# Reshaping a nanobody against an archaeal plasmid stabilization protein

The target was a plasmid stabilization protein from Archaea.

Target sequence: MSYEVLIAAEINEFLQNRSGKTRGIIKENLKKLEENPYPGGGPGDRERLPLKGEKRFRMHIGGTWTAFYSILEDEREIRISEILPIGEAHKKYGY

Starting nanobody, numbered sequentially along its chain: DVQLQASGGGSVQAGGSLRLSCVASQNISGVNVMGWYRQVPGSQRERVALINGDRIRYAGSVEGRFTISRDNAKNSIYLQMNNLKPEDSAVYYCRALFRPPYWGQGTQVTVSS

In silico complex, binder last:
Amino acid sequence: MSYEVLIAAEINEFLQNRSGKTRGIIKENLKKLEENPYPGGGPGDRERLPLKGEKRFRMHIGGTWTAFYSILEDEREIRISEILPIGEAHKKYGY
Amino acid sequence: DVQLQASGGGSVQAGGSLRLSCVASQNISGVNVMGWYRQVPGSQRERVALINGDRIRYAGSVEGRFTISRDNAKNSIYLQMNNLKPEDSAVYYCRALFRPPYWGQGTQVTVSS
């Protein structure tokens, strides 16, 4: 059974401020999480973050963006909490 | 924090209808995700209906009987529940997805046979 990928209001506003092409690329890639949000079971672009007390994950999008998300297994939901340029994501989180 | 206030619950005979309402404290016109969830004590919370962008989904147990909608002008989300059954009895919660997420107080629906 697939997951629902959920984009919070603040993230949706960010996407609406991107070009239609960029927004489309990001949404197309996030859709991949519907089938398998976990590392190791898919294309290798996903990783669990080594953050204390948090079950957070990241997904690389086309070498340009990094999306951060949580997996809510009971609801079968993927919550997108942050989307950053890959360089900014690296600086902020060290990877 | 966004405050969500659910209302419209109550007691109804099987086969009846109820309309639940949820009013948000913030403007919801830019919100991509909204849903209704329900919980019976001792059970996990179940997603009943979801608006996710252009996609609307229902739990199989309520499909064809329940309809989710939104009215951005009133900052409101609705759940029209028709042909209610005793197994629909639960506390119903609404959600509009912001960061950070927030569960408001629910509204009790009780369906008697």
């Amino acid at each position: 059974m697939s997951y629902e990928v959920l984009i919070a209001a603040e993230i949706n506003e960010f996407l609406q401020n991107r070009s239609g092409k960029t927004r489309g690329i990001i949404k197309e890639n996030l859709k991949k999480l519907e089938e398998n949000p976990y590392p190791g079971g898919g294309p290798g672009d996903r990783e669990r973050l080594p953050l204390k007390g948090e079950k957070r994950f990241r997904m690389h999008i086309g070498g340009t963006w990094t999306a951060f998300y949580s997996i809510l297994e009971d609801e079968r939901e993927i919550r997108i909490s942050e989307i950053l340029p890959i360089g900014e994501a690296h600086k902020k989180y060290g990877y | 924090d966004v405050q969500l206030q659910a209302s419209g619950g109550g007691s109804v005979q099987a086969g009846g209808s109820l309309r639940l309402s949820c009013v948000a404290s913030q403007n919801i016109s830019g919100v991509n995700v909204m849903g209704w969830y329900r919980q019976v004590p001792g059970s996990q919370r179940e997603r009943v209906a979801l608006i996710n962008g252009d996609r609307i989904r229902y739990a199989g147990s309520v499909e064809g009987r329940f309809t989710i909608s939104r009215d951005n002008a009133k900052n409101s989300i609705y759940l029209q529940m028709n042909n209610l059954k005793p197994e629909d009895s639960a506390v119903y919660y609404c959600r509009a997805l912001f960061r950070p997420p927030y569960w408001g107080q629910g509204t009790q629906v009780t369906v008697s046979s």

Every structure and binding outcome here was computed rather than measured.

## The CDR3 loop

The first step tried Phe98Lys+Pro100Glu, and predicted binding rose. The binder's Phe98 had rested against target Ala9 and Glu10, whereas lysine only grazed target Ala8. Pro100 had no lasting contact, and its replacement brushed target Arg79. The new charges may have complemented the target's Glu10 and Arg79, but neither formed a salt bridge, so the contacts did not clearly explain the gain. Both changes were carried into the template, the best design so far.

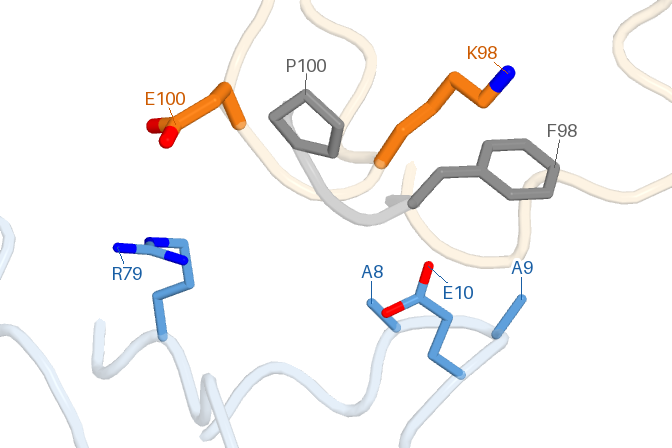
Phe98Lys+Pro100Glu, with old side chains in gray, new ones in orange, and target Ala8, Ala9, Glu10 and Arg79 in blue. Dashes in these pictures mark polar contacts in a single prediction; the description keeps to bonds found in a majority of the models.

## CDR1, CDR2 and their neighbors

With Val31Ile+Asn32Gln, modelled affinity was lower than the template's. Neither residue at binder position 31 held a steady contact. At 32, asparagine had leaned on target Ala9, while the longer glutamine lay against target Asn12. Farther away, the binder's Trp103 lost its contact with target Glu75.

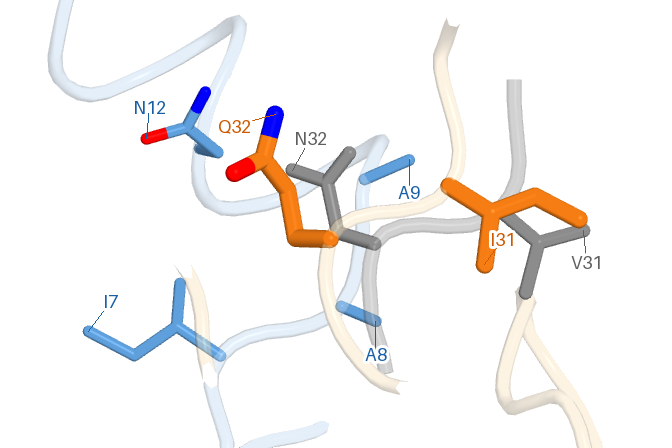
Val31Ile+Asn32Gln beside target Ile7, Ala8, Ala9 and Asn12.

As for Gly30Asn+Arg55Lys, the variant was predicted to bind about as well as the template, which stayed in place. Binder position 30 skimmed target Ala9 either way. Lysine kept the positive charge of Arg55 but gave up its salt bridge to target Glu4, suggesting that this bridge was dispensable.

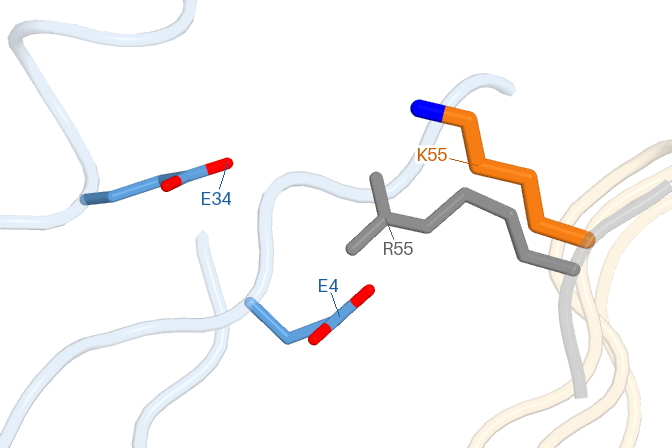
Arg55Lys with target Glu4 and Glu34.

The computed affinity of Asn32Gln alone trailed that of the template. Again the side chain moved from target Ala9 to Asn12, and again the binder's Trp103 parted from target Glu75. Glutamine was thus enough to cause a loss without Val31Ile, perhaps because its extra carbon placed the polar amide awkwardly.

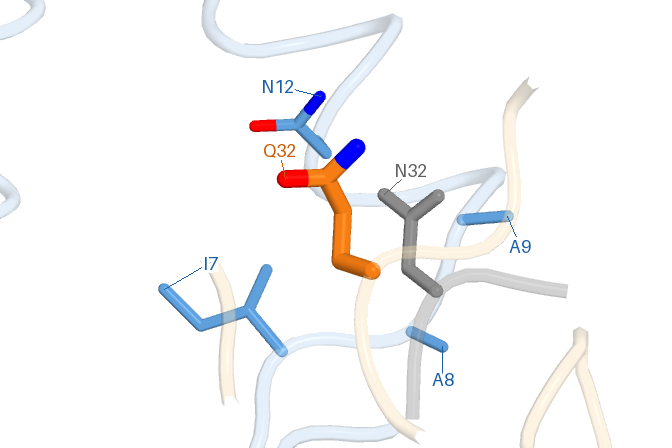
Asn32Gln near target Ile7, Ala8, Ala9 and Asn12.

Next came Val33Glu+Arg99Lys, and predicted binding dropped steeply. The binder's Val33 had sat against target Leu6, while Arg99 made a salt bridge to target Glu10 and a backbone hydrogen bond to target Arg79. The variant could not be placed reliably on the target. Putting a carboxylate against a hydrophobic leucine was a plausible cause, though the lysine may have contributed.

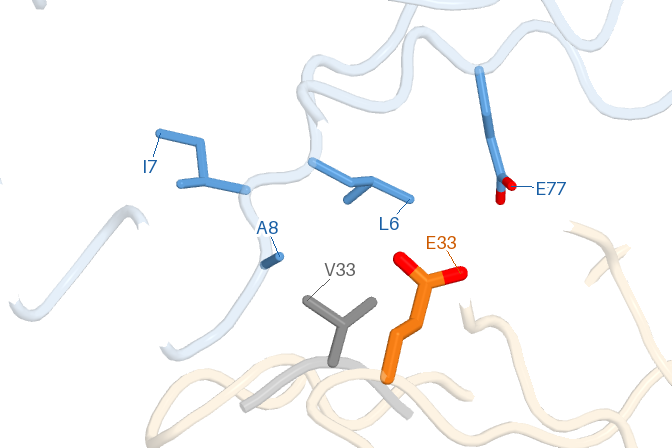
Val33Glu with target Leu6, Ile7, Ala8 and Glu77.

For Gly30Asn+Asp54Gly, modelled affinity was about the same as the template's, and neither change was kept. Binder position 30 still only brushed target Ala9, and position 54 had no regular partner before or after. Both apparently lay too far toward the edge to matter much.

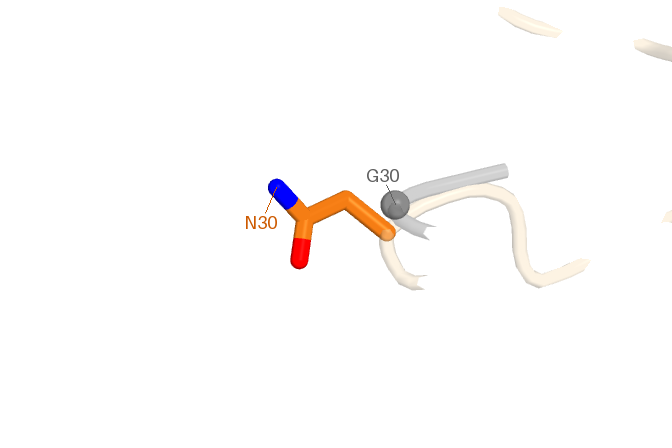
Gly30Asn, with no target residue near enough to draw.

With Leu50Thr, the nanobody was expected to bind far more loosely. The binder's Leu50 had pressed against target Glu4, and with threonine no dependable binding arrangement emerged. A glutamate has a nonpolar stem beneath its charged tip, and leucine probably covered that stem in a way the shorter, more polar threonine could not.

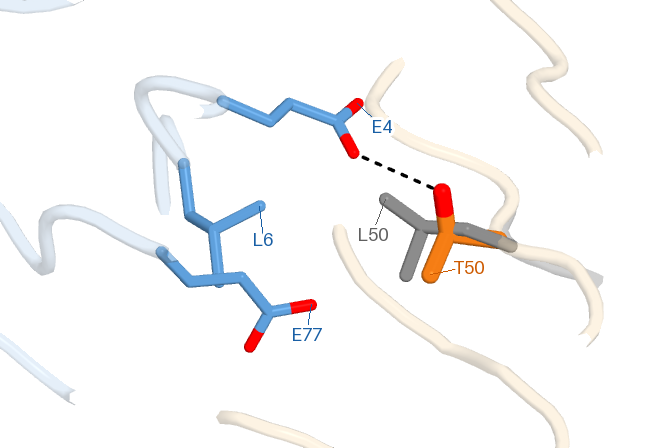
Leu50Thr with target Glu4, Leu6 and Glu77.

The computed affinity of Met34Val roughly equalled that of the template, so methionine stayed. Neither side chain engaged the target consistently. The binder's Asn32 picked up a hydrogen bond to the backbone of target Ile7, with no evident benefit.

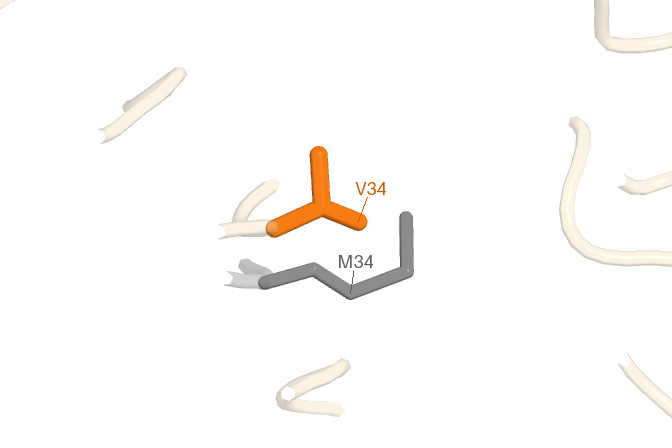
Met34Val, with no target residue within drawing distance.

## Around target Leu6

The following step tried Asn52Asp+Leu97Phe, and predicted binding fell sharply. The binder's Asn52 had touched target Leu6 and hydrogen-bonded to target Glu4 and the backbone of Val5 and Ile7. Its Leu97 had nestled against target Leu6 and Arg79. The variant's position on the target was too uncertain to read. Aspartate lacks asparagine's hydrogen-bond donor and would bring a negative charge next to Glu4, a likely penalty, although the bulkier phenylalanine could share the blame.

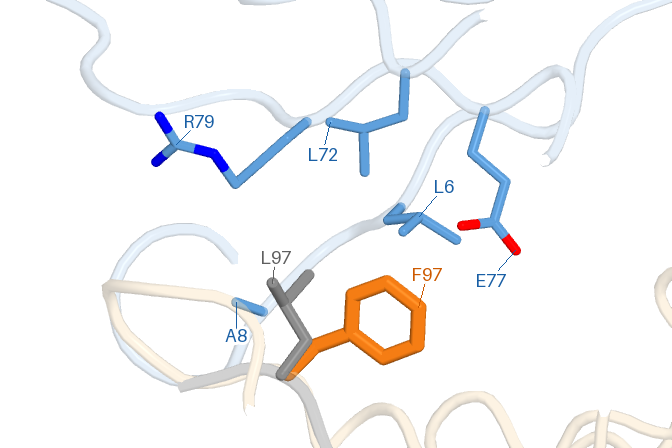
Leu97Phe, overlaid on the earlier design's pose, with target Leu6, Ala8, Leu72, Glu77 and Arg79.

The Val33Met+Arg57Asn variant had lower modelled affinity than the template. Methionine still met target Leu6, as valine had, but the binder's Asn52 lost its own contact with that leucine. At binder position 57, a salt bridge to target Glu4 became a neutral hydrogen bond. Either crowding near Leu6 or weaker charge pairing could account for the decline.

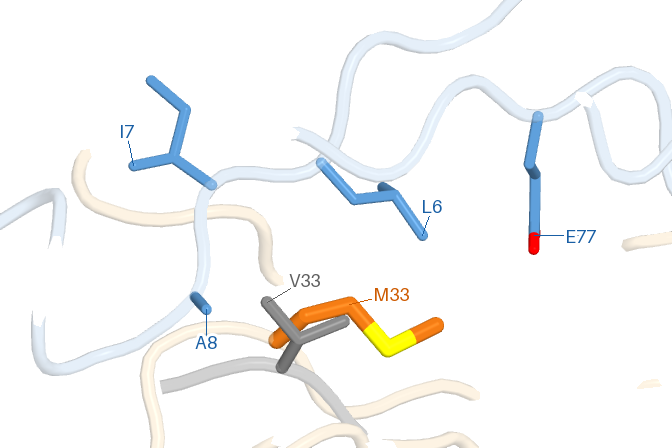
Val33Met beside target Leu6, Ile7, Ala8 and Glu77.

As for Leu97Phe+Arg99Tyr, the prediction was looser binding. At binder position 97, phenylalanine kept the contact with target Leu6 but traded Arg79 for Ala8. Tyr99 lay against target Glu10 without arginine's salt bridge, and the backbone hydrogen bond to target Arg79 disappeared. Added aromatic surface seemed a poor substitute for those interactions.

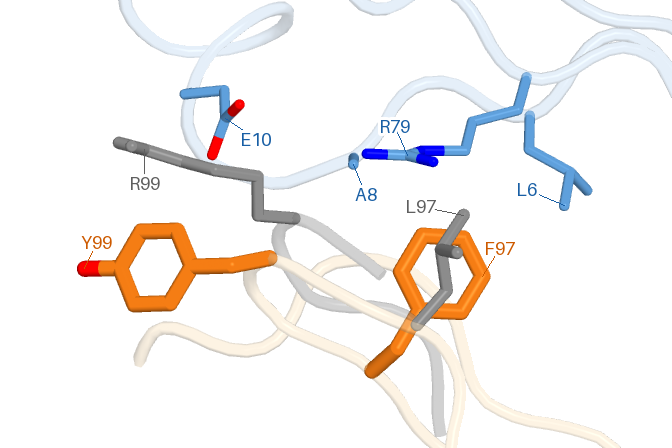
Leu97Phe+Arg99Tyr with target Leu6, Ala8, Glu10 and Arg79.

## CDR3 and the surface around target Arg79

The computed affinity conferred by Pro101Phe exceeded that of the template. Proline had made no persistent contact, but phenylalanine reached target Leu6, Leu72 and Arg79. The leucines and the arginine's long stem offer a largely nonpolar surface, which likely suited the ring. The binder also gained a backbone hydrogen bond from Lys98 to target Ala9 and a salt bridge from Arg55 to target Glu34, while its Asn32 shifted from target Ala9 to Asn12. This design became the template.

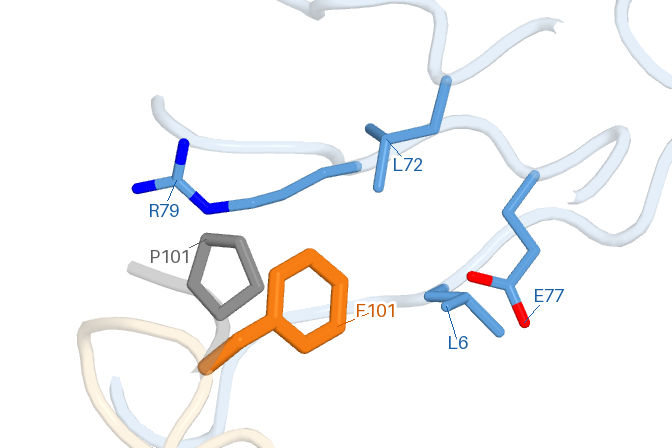
Pro101Phe with target Leu6, Leu72, Glu77 and Arg79.

Arg55Thr+Phe101Gln was tried next, and predicted binding dropped a long way. Threonine lost the arginine's salt bridges to target Glu4 and Glu34. Glutamine kept only a glancing contact with target Leu72, where the ring had also covered Leu6 and Arg79. Since Arg55 had been replaced earlier at little cost, the missing ring was the stronger suspect, though this step did not separate the two.

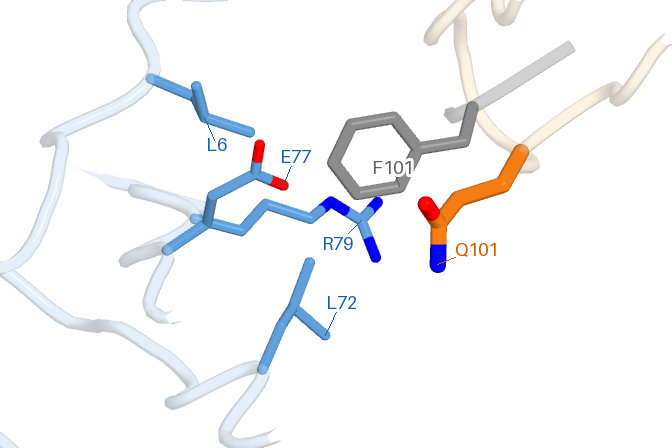
Phe101Gln near target Leu6, Leu72, Glu77 and Arg79.

With Phe101Tyr, modelled affinity was lower than the template's. Tyrosine covered the same target residues, Leu6, Leu72 and Arg79, but the backbone hydrogen bond between binder Lys98 and target Ala9 was lost. The added hydroxyl may have been unwelcome on this nonpolar patch, or may have nudged the loop.

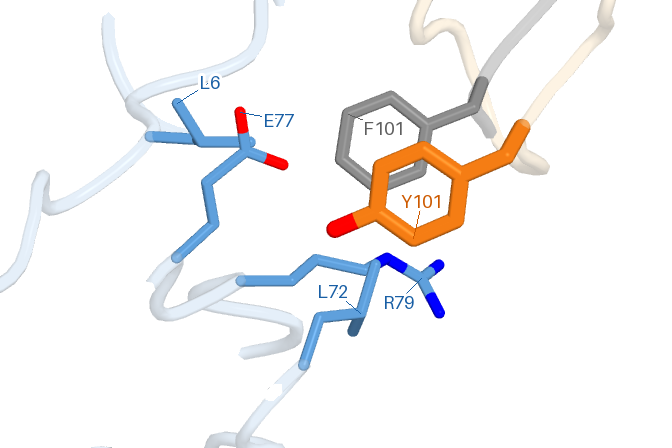
Phe101Tyr beside target Leu6, Leu72, Glu77 and Arg79.

Given Leu97Ile+Glu100Asp, the nanobody was expected to bind much more loosely. The binder's Leu97 had fitted against target Leu6, Ala8 and Arg79, whereas isoleucine scarcely reached Leu6. Neither acid at position 100 had a stable partner. Nearby, binder Arg99 lost its backbone hydrogen bond to target Arg79, and Phe101 came away from target Leu72. Isoleucine branches closer to the backbone and may have unsettled the loop, though an effect of aspartate could not be excluded.

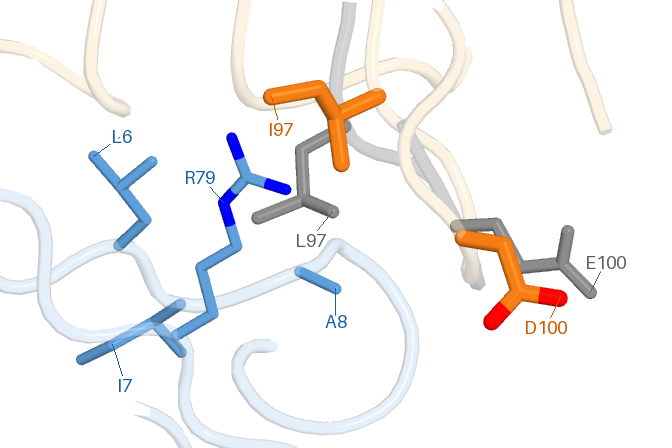
Leu97Ile+Glu100Asp with target Leu6, Ile7, Ala8 and Arg79.

The computed affinity of Leu97Phe+Phe101Ile fell short of the template's. The binder's Phe97 kept leucine's partners and added target Ile7, but Ile101 touched only target Arg79, giving up Leu6 and Leu72. A ring at 97 apparently could not make up for removing the one at 101.

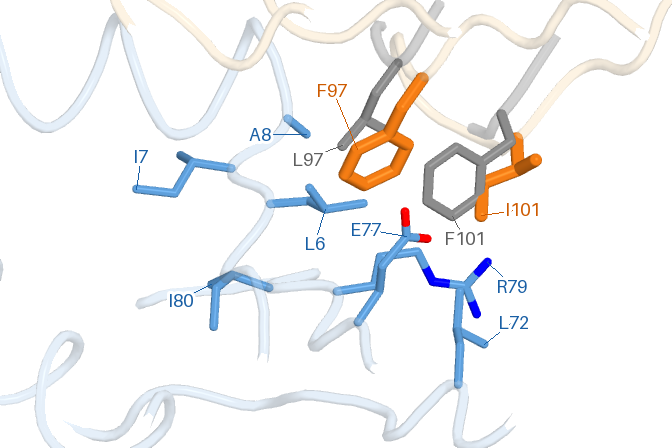
Leu97Phe+Phe101Ile among target Leu6, Ile7, Ala8, Leu72 and Arg79.

## The edge near target Ala9 and Asn12

Another step tried Met34Val+Lys98Phe; predicted binding held about steady, and the template was unchanged. Binder position 34 remained without a partner, and position 98 kept its backbone hydrogen bond to target Ala9. A bond between backbones needs no particular side chain, which may explain why restoring the original phenylalanine mattered so little.

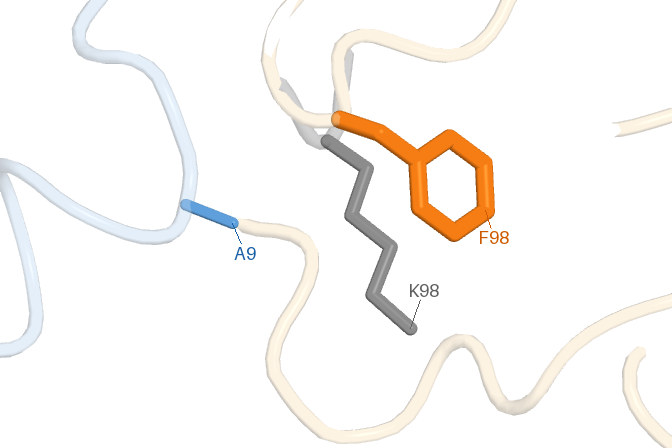
Lys98Phe next to target Ala9.

For Val31Ile+Asn32Ile, modelled affinity was higher than the template's. Binder position 31 only grazed target Ala9 with either residue. At 32, isoleucine kept asparagine's contact with target Asn12 and added target Ile7. A compact hydrophobic side chain plausibly suited Ile7 better than either asparagine or glutamine did, although Asn32Ile was never tested alone. Both changes were kept.

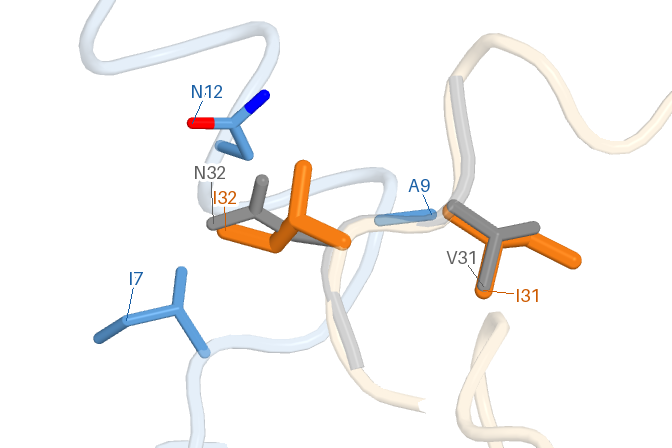
Val31Ile+Asn32Ile beside target Ile7, Ala9 and Asn12.

## The whole interface

The best design overall carried Val31Ile+Asn32Ile+Phe98Lys+Pro100Glu+Pro101Phe. It was predicted to bind far better than the starting nanobody, with a confidently modelled interface.

Final sequence: DVQLQASGGGSVQAGGSLRLSCVASQNISGIIVMGWYRQVPGSQRERVALINGDRIRYAGSVEGRFTISRDNAKNSIYLQMNNLKPEDSAVYYCRALKREFYWGQGTQVTVSS

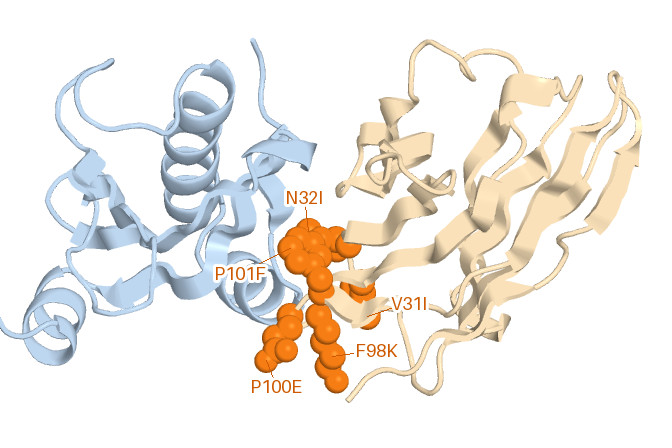
The final complex, with the target in pale blue, the binder in pale orange and the side chains that differ from the start as orange spheres.

The predictions favored a binder that surrounded target Leu6 with well-fitted nonpolar side chains: valine at 33, leucine at 97 and phenylalanine at 101, whose ring also reached target Leu72 and Arg79. They also favored leucine at 50 against target Glu4, and isoleucine at 32, introduced together with Ile31, against target Ile7.

Around that center, the preferred design matched the target's acids with hydrogen-bond donors and positive charges. Binder Asn52 and Arg57 met target Glu4, and binder Arg99 met target Glu10. Binder Tyr37, Arg47 and Arg95 engaged target Glu77, though they were never varied. Positions 30, 34, 54 and 98 tolerated the alternatives tried.

Single changes argued against threonine at 50, glutamine at 32 and tyrosine at 101. Less directly, paired changes argued against acids at 33 or 52, a different shape at 97, a nonaromatic residue at 101, and giving up arginine at 57 or 99.